Single-residue mutants of a minibinder against a DUF1801 domain-containing protein

The binder covers a mostly helical surface of its target, a DUF1801 domain-containing protein. One target helix presents alanine, proline, tyrosine and threonine side chains and runs into a largely polar loop, and a neighboring helix carries a row of acidic residues. The binder has 92 residues and four helices. All structures and binding effects described here, however plausible, are computed rather than measured.

Target sequence: MKTDLIEIFQTIRASLQPYATLGFDNRTNSETIYDLWSNKNVEIDGTKRNELFFCSISIESDSVHLHIFPNDSNSDLKTVVADELGKLQTEDGVIKIQSLDDSLMEQIESAISASYKLYKERGWVV

Starting binder sequence: RRRRLLRRLRRLLRRQRRYLELFRAVPSGAPLAPLLEGDPAAWSDAEILAAIDAYLAARPDLDPGRRERVRRDAFDYFVLHRRLFRRIQAAL

Backbone model:
Amino acid sequence: MKTDLIEIFQTIRASLQPYATLGFDNRTNSETIYDLWSNKNVEIDGTKRNELFFCSISIESDSVHLHIFPNDSNSDLKTVVADELGKLQTEDGVIKIQSLDDSLMEQIESAISASYKLYKERGWVV
Amino acid sequence: RRRRLLRRLRRLLRRQRRYLELFRAVPSGAPLAPLLEGDPAAWSDAEILAAIDAYLAARPDLDPGRRERVRRDAFDYFVLHRRLFRRIQAAL
Repeated sequence: MKTDLIEIFQTIRASLQPYATLGFDNRTNSETIYDLWSNKNVEIDGTKRNELFFCSISIESDSVHLHIFPNDSNSDLKTVVADELGKLQTEDGVIKIQSLDDSLMEQIESAISASYKLYKERGWVV
Repeated sequence: RRRRLLRRLRRLLRRQRRYLELFRAVPSGAPLAPLLEGDPAAWSDAEILAAIDAYLAARPDLDPGRRERVRRDAFDYFVLHRRLFRRIQAAL
């Protein structure tokens, strides 16, 4: 069980870093923020875009904030989050983490992997 | 004690299998996938860097800033992964 926010952030960031080799670009990398974006040109619901957000992790005052695109919107992608992880999600779609055990970490990794597979399936990343 | 460490090792191996699947699923992962097929506890820094540099050589589209970020992030991932395996194996 981890309760130190820096330790929580670094542990989750480590699970995100492999995705920088799978078509995503890290745009912000600091001691408190790590993100991943797709730079692929895509069309979503008739709207053309030259970039798509994938995920981010940040240290905030009282918690680590995790943003996953399927969980940030009322889109059809919202269903990739498991029950335990979903209980930490606020109405804004952010997942707030104050403690991290192996079960929650497994659910985080599964959610990111499921989101990636959906991005690939839909052609949103190269 | 021993049962707990074996459960942790099994979870870590499942995570490694997941990453190997991800690396095999796309052309950009091809240079890194063979590294994950081996024993993480036995990875040398030279092996890790050689695989990362092979990935970067296959990506001439990356500008210097992105190359440096990818190199750092990939190295951190493999070093952390190796450290976790070594700690569990040493405790068994």

Each mutant is compared with the working design, meaning the best-ranked binder up to that point, which is initially the starting sequence. All edits are in the binder.

(1) R86Q replaces Arg86, a helix 4 residue with no persistent contact with the target. Carrying R86Q, the binder is predicted to bind worse than the working design. The mutant cannot be placed reliably on the target, and the contacts do not explain the loss. Arg86 stays.

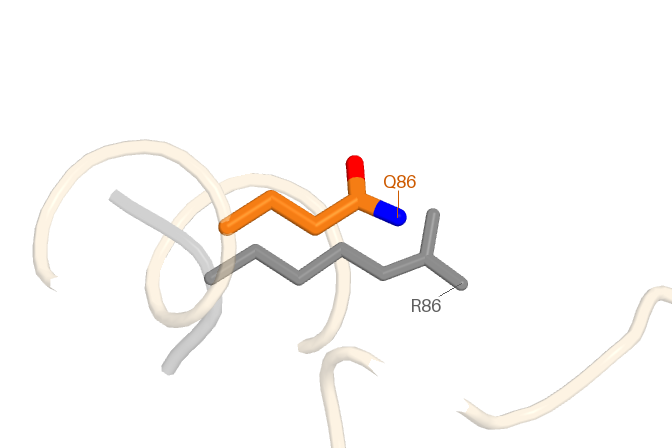
R86Q is overlaid on the earlier design's pose, with the old side chain gray and the new one orange; target residues, blue in the close-ups, are here too distant to be drawn. Throughout, dashed lines are the polar contacts of just the one model drawn; the description keeps to bonds found in a majority of the models.

(2) Y55S replaces Tyr55 of helix 3, which rests against target Thr21. The prediction for this edit is reduced binding, and it is set aside. No dependable binding geometry emerges. Serine keeps a hydroxyl but is probably too short to cover the threonine as the ring does.

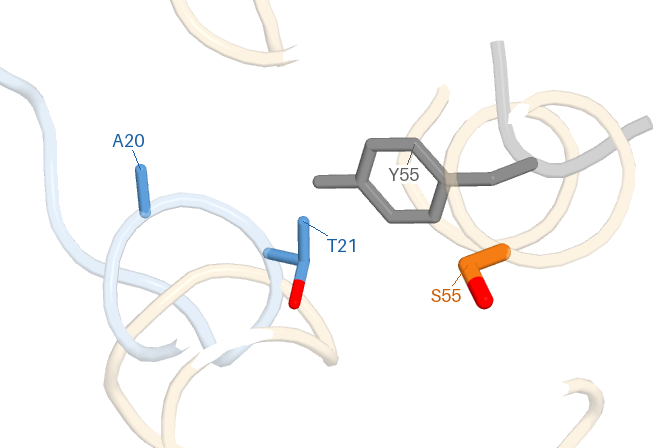
Y55S is overlaid on the earlier pose beside target Ala20 and Thr21.

(3) Y55F removes only the hydroxyl from the same tyrosine, leaving an aromatic ring to face target Thr21. Introducing F at this position is expected to lower binding, so Tyr55 stays. The placement of the mutant is again uncertain. Taken with Y55S, this suggests that neither a hydroxyl nor a ring suffices alone, and that the site prefers the two together.

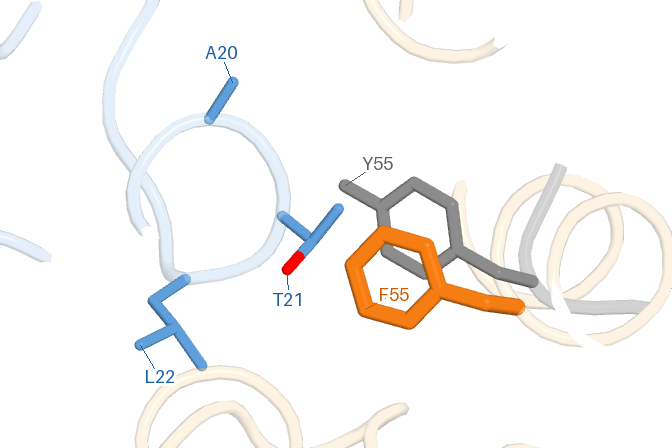
Y55F is superimposed on the earlier pose with target Ala20, Thr21 and Leu22.

(4) S28H alters the loop after helix 1, where Ser28 forms a hydrogen bond to the backbone of target Thr21. In the S28H mutant, the modelled association is far stronger than in the working design, and the edit is carried forward. His28 gives up the hydrogen bond and only grazes target Thr21, Leu22, Gly23 and Val126. Elsewhere, binder Tyr55 gains a hydrogen bond to the target Thr21 backbone, binder Tyr19 meets target Tyr19, and binder Leu22 meets target Lys117. Binder Phe23 leaves target Pro18, and binder Val26 leaves target Lys120. Since the histidine itself touches so little, the gain may come from a resettling of the surrounding interface.

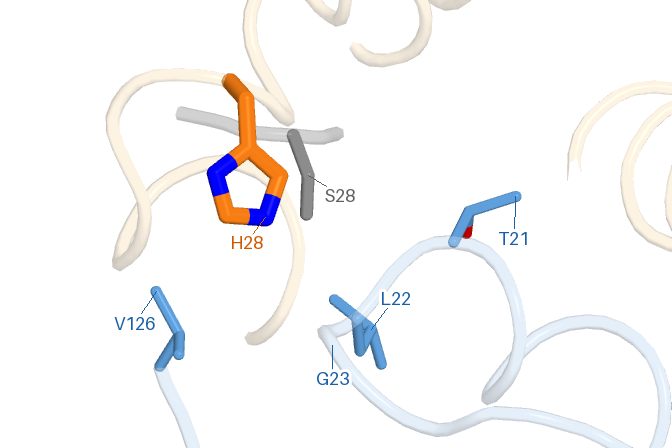
S28H is shown with target Thr21, Leu22, Gly23 and Val126.

(5) Y55Q replaces Tyr55, which now both lies against target Thr21 and hydrogen-bonds to its backbone. With Y55Q, the binder is computed to bind far worse than the working design, and the edit is dropped. The complex has no well-defined arrangement. Glutamine can form hydrogen bonds, but its flexible chain presumably cannot substitute for a flat ring that holds a donor in place.

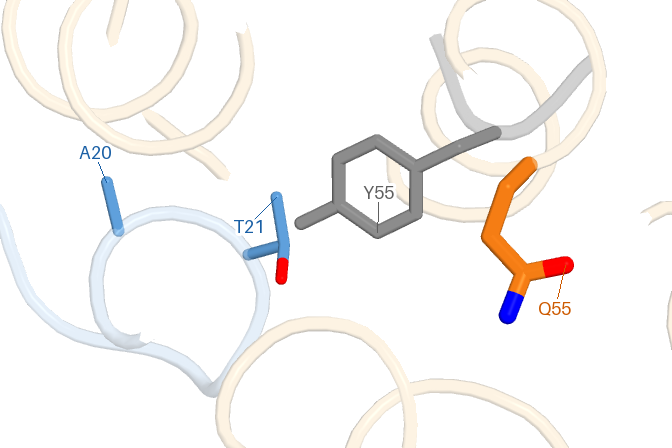
Y55Q is laid over the earlier pose next to target Ala20 and Thr21.

(6) L80Y enlarges Leu80 of helix 4, which only just reaches target Ala14. The predicted effect is enhanced binding, and L80Y joins S28H in the working design. Tyr80 sits firmly against Ala14, and along the same binder helix Tyr77 gains contact with target Gln17 and Asp73 with target Asn26. Helix 1 loses the salt bridge from Arg14 to target Glu106, along with the contacts of Arg18 with target Ser113 and Leu22 with target Lys117. The small alanine likely leaves room that a ring fills better than leucine, helping to seat helix 4.

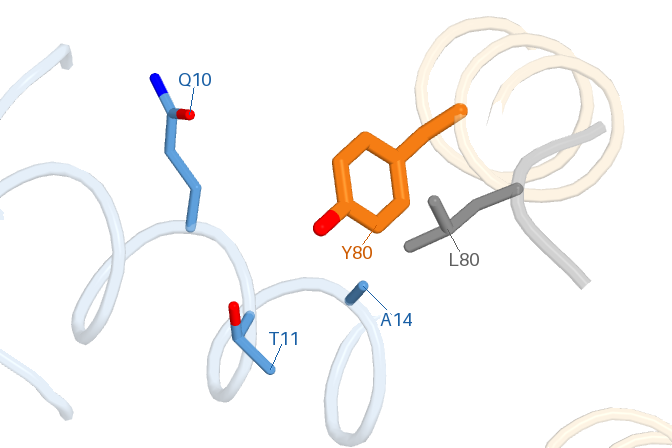
L80Y is shown with target Gln10, Thr11 and Ala14.

(7) L32T replaces Leu32 of helix 2, another side chain that leans on target Thr21. Introducing L32T is predicted to lower binding sharply, and the leucine is retained. No reliable model of the bound mutant results. Threonine is shorter and more polar, and probably cannot supply the same nonpolar cover.

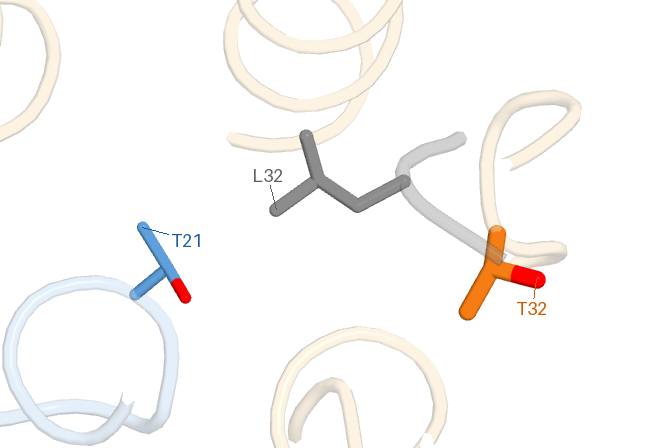
L32T is overlaid on the earlier pose beside target Thr21.

(8) A74M lengthens Ala74 of helix 4, which makes only marginal contact with target Thr21. In the A74M mutant, computed binding is far weaker than in the working design, so Ala74 stays. Met74 does pack against Thr21, and salt bridges form from binder Arg14 to target Glu106 and from binder Arg66 to target Asp25. However, binder Arg69 and Asp73 both lose their packing against target Asn26. The added bulk may shift helix 4 relative to the target loop, at a cost that the new contacts do not repay.

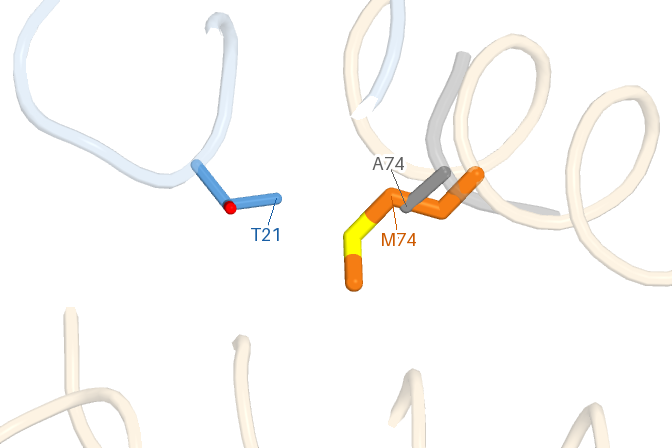
A74M is shown with target Thr21.

(9) A58G removes the methyl group of Ala58, a helix 3 residue without lasting target contacts. Carrying A58G, the binder is expected to bind worse than the working design, and the edit is not kept. Gly58 likewise has no steady partner on the target, so contacts offer no explanation. Glycine generally destabilizes helices, and it could loosen the one that presents binder Tyr55.

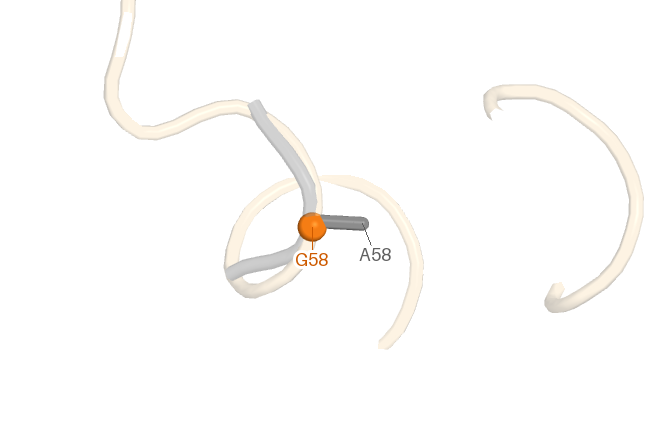
A58G is shown with no target residue near enough to be drawn.

(10) D73H replaces Asp73 of helix 4, which hydrogen-bonds to target Gln17, Asn26, Asn29 and Tyr34. The prediction is greatly reduced binding, and Asp73 is retained. His73 touches the same residues and keeps the hydrogen bonds to Gln17 and Asn26, but not those to Asn29 and Tyr34. Binder Arg69 loses its packing against target Asn26, as does binder Tyr77 against target Gln17, while the salt bridges of helix 1 rearrange. A compact carboxylate, able to accept hydrogen bonds from several directions, appears to suit this cluster of amide and hydroxyl donors much better than an imidazole ring.

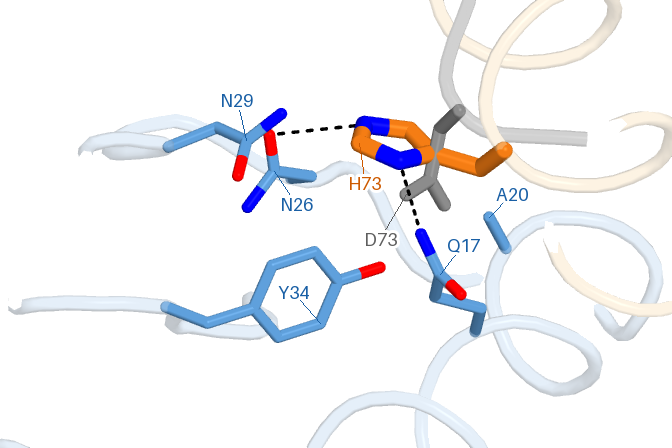
D73H is shown among target Gln17, Ala20, Asn26, Asn29 and Tyr34.

(11) Y55E puts an acidic side chain in place of Tyr55, which packs against target Thr21. Introducing Y55E is predicted to lower binding greatly, and the working design is unchanged. The bound position of the mutant is unresolved. Glutamate lacks the ring and, when charged, cannot donate a hydrogen bond to a backbone carbonyl. The serine, phenylalanine, glutamine and glutamate results are all consistent with a preference for the whole tyrosine side chain.

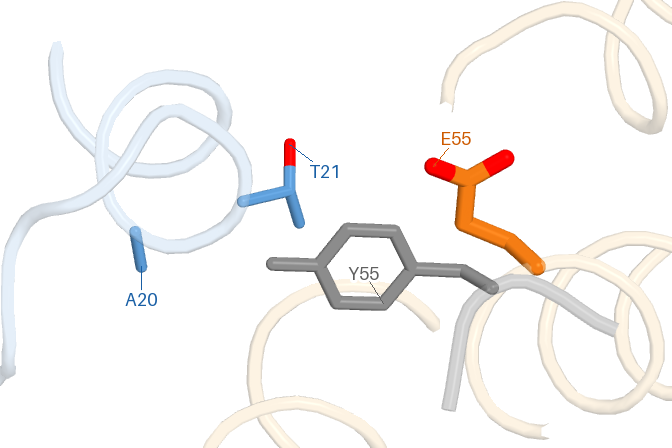
Y55E is shown with target Ala20 and Thr21.

(12) L32H exchanges Leu32, in contact with target Thr21, for a polar ring. In the L32H mutant, the modelled interaction is far weaker than in the working design, and the edit is discarded. The mutant has no trustworthy docked geometry. Histidine has more reach than threonine yet also fares badly, which suggests that the nonpolar character and shape of leucine matter here.

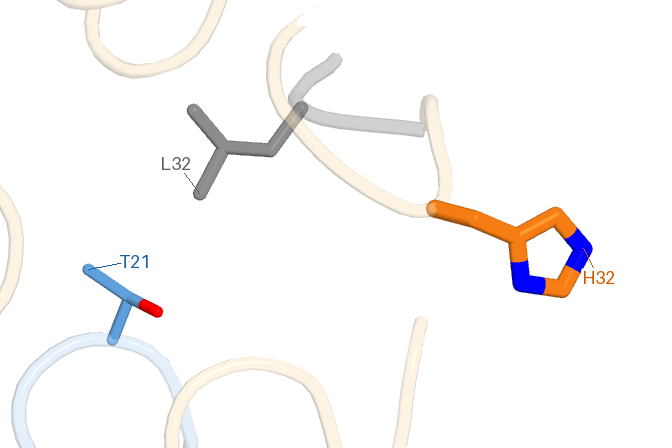
L32H is superimposed on the earlier pose with target Thr21.

(13) Y19K replaces binder Tyr19 of helix 1, which lies across target Ser15 and Pro18 and hydrogen-bonds to the Ser15 backbone. Carrying Y19K, the binder is predicted to bind far worse than the working design, so the tyrosine stays. The contacts of the lysine cannot be assigned with confidence. Aromatic rings stack well on proline, and a flexible, charged chain probably forfeits that fit.

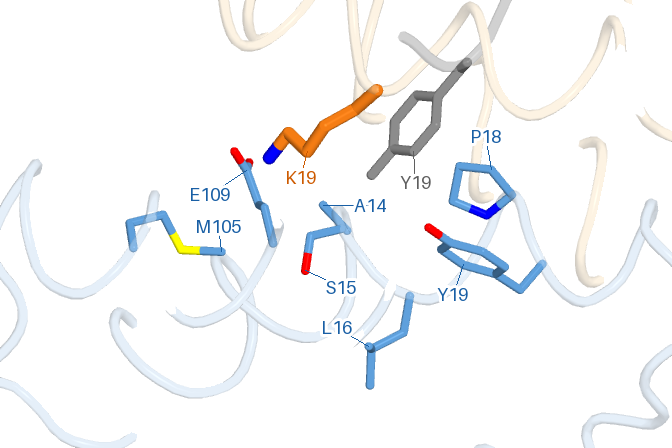
Y19K is laid over the earlier pose among target residues including Ser15, Pro18, Tyr19 and Glu109.

(14) R66Y replaces Arg66 of helix 4, which hydrogen-bonds to the backbone of target Gly23 and lies against target Asp25. The computed outcome is a large reduction in binding, and Arg66 is kept. Tyr66 bonds to the backbone of target Phe24 instead and touches both Phe24 and Asp25. Packing is lost between binder Arg69 and target Asn26 and between binder Tyr77 and target Gln17, and the salt bridge to target Glu106 passes from binder Arg18 to Arg14. Removing a positive charge beside the aspartate and fitting in a rigid ring may both contribute.

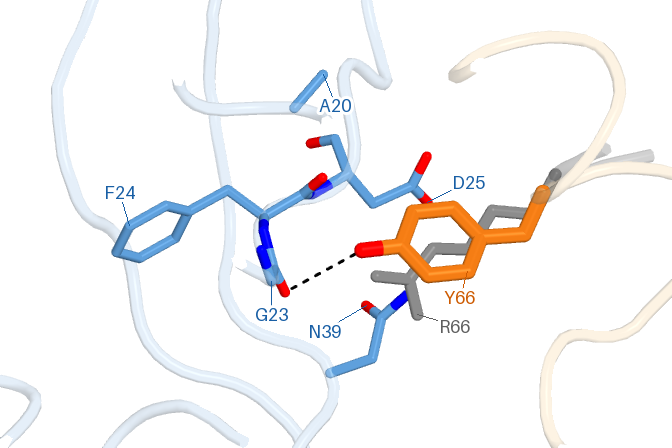
R66Y is shown with target Ala20, Gly23, Phe24, Asp25 and Asn39.

(15) R11E reverses the charge of Arg11 in helix 1, which forms a salt bridge with target Asp102. Introducing R11E is expected to lower binding, and the edit is not adopted. Glu11 still touches Asp102, but its carboxylate now lies near those of target Asp102 and Glu106. The likely cause is the exchange of attraction for repulsion.

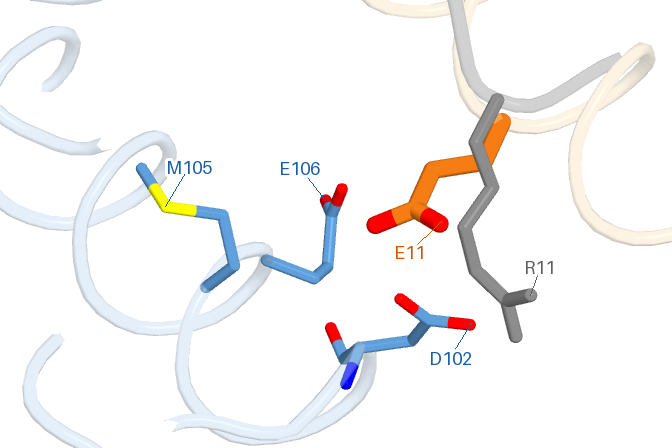
R11E is shown with target Asp102, Met105 and Glu106.

(16) F23V shrinks Phe23 of helix 1, which rests on target Leu22. In the F23V mutant, predicted binding is stronger than in the working design, and the edit is carried forward. Val23 only brushes that leucine. Binder Tyr19 trades its hydrogen bond to the target Ser15 backbone for one to target Thr21, and binder Arg18 loses its salt bridges to target Glu106 and Glu109. The smaller side chain may let helix 1 settle differently, although the contacts alone do not clearly account for the gain.

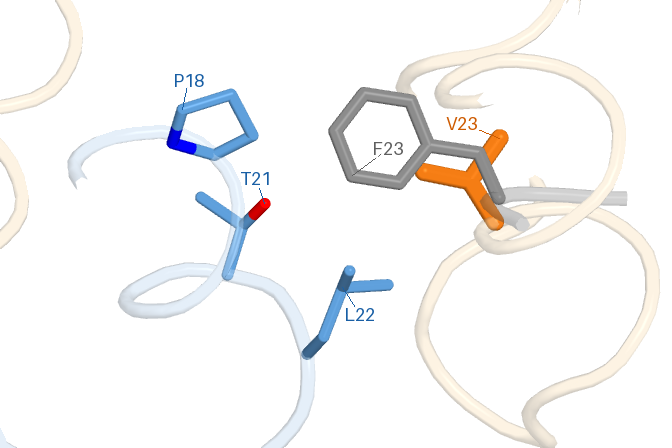
F23V is shown with target Pro18, Thr21 and Leu22.

The best design of the series is F23V+S28H+L80Y, which is predicted to bind far better than the starting binder and has a confidently modelled interface.

Final binder sequence: RRRRLLRRLRRLLRRQRRYLELVRAVPHGAPLAPLLEGDPAAWSDAEILAAIDAYLAARPDLDPGRRERVRRDAFDYFVYHRRLFRRIQAAL

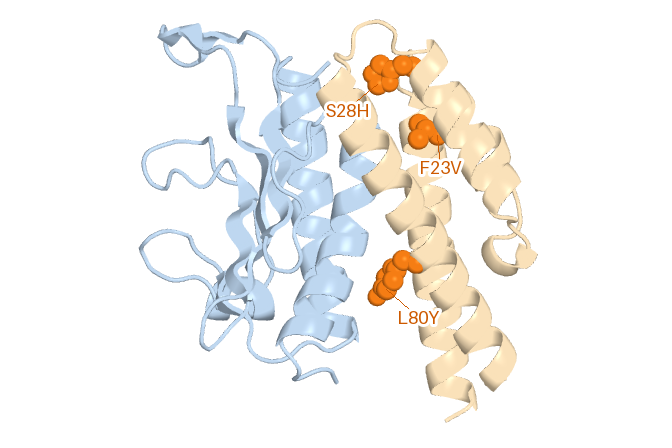
The whole final complex is shown with the target pale blue, the binder pale orange and the side chains that differ from the start as orange spheres.

Against this target, the predictions favor a binder that covers the helical stretch from target Ala14 to Thr21 with aromatic and nonpolar side chains. Binder Tyr19 and Tyr77 lie on target Pro18, binder Leu32 and Tyr55 on target Thr21, and binder Tyr80 on target Ala14. Binder Leu22 extends this patch to target Leu22 and Tyr116, although binder positions 22 and 77 are not varied. Histidine is preferred to serine at binder position 28. More bulk is not always favored, as valine outranks phenylalanine at position 23 and alanine outranks methionine at position 74.

Around that patch, the predictions favor binder Asp73 facing the donors of target Gln17, Asn29 and Tyr34, arginine at binder position 66 beside target Asp25, and positive charge on helix 1 opposite the acidic row, tested directly at position 11. They disfavor replacing binder Tyr19 with lysine, giving up either the ring or the hydroxyl of Tyr55, polar residues at position 32, the rings tried at positions 66 and 73, and negative charge near target Asp102. They also favor keeping binder Ala58 and Arg86, even though neither holds a steady contact with the target.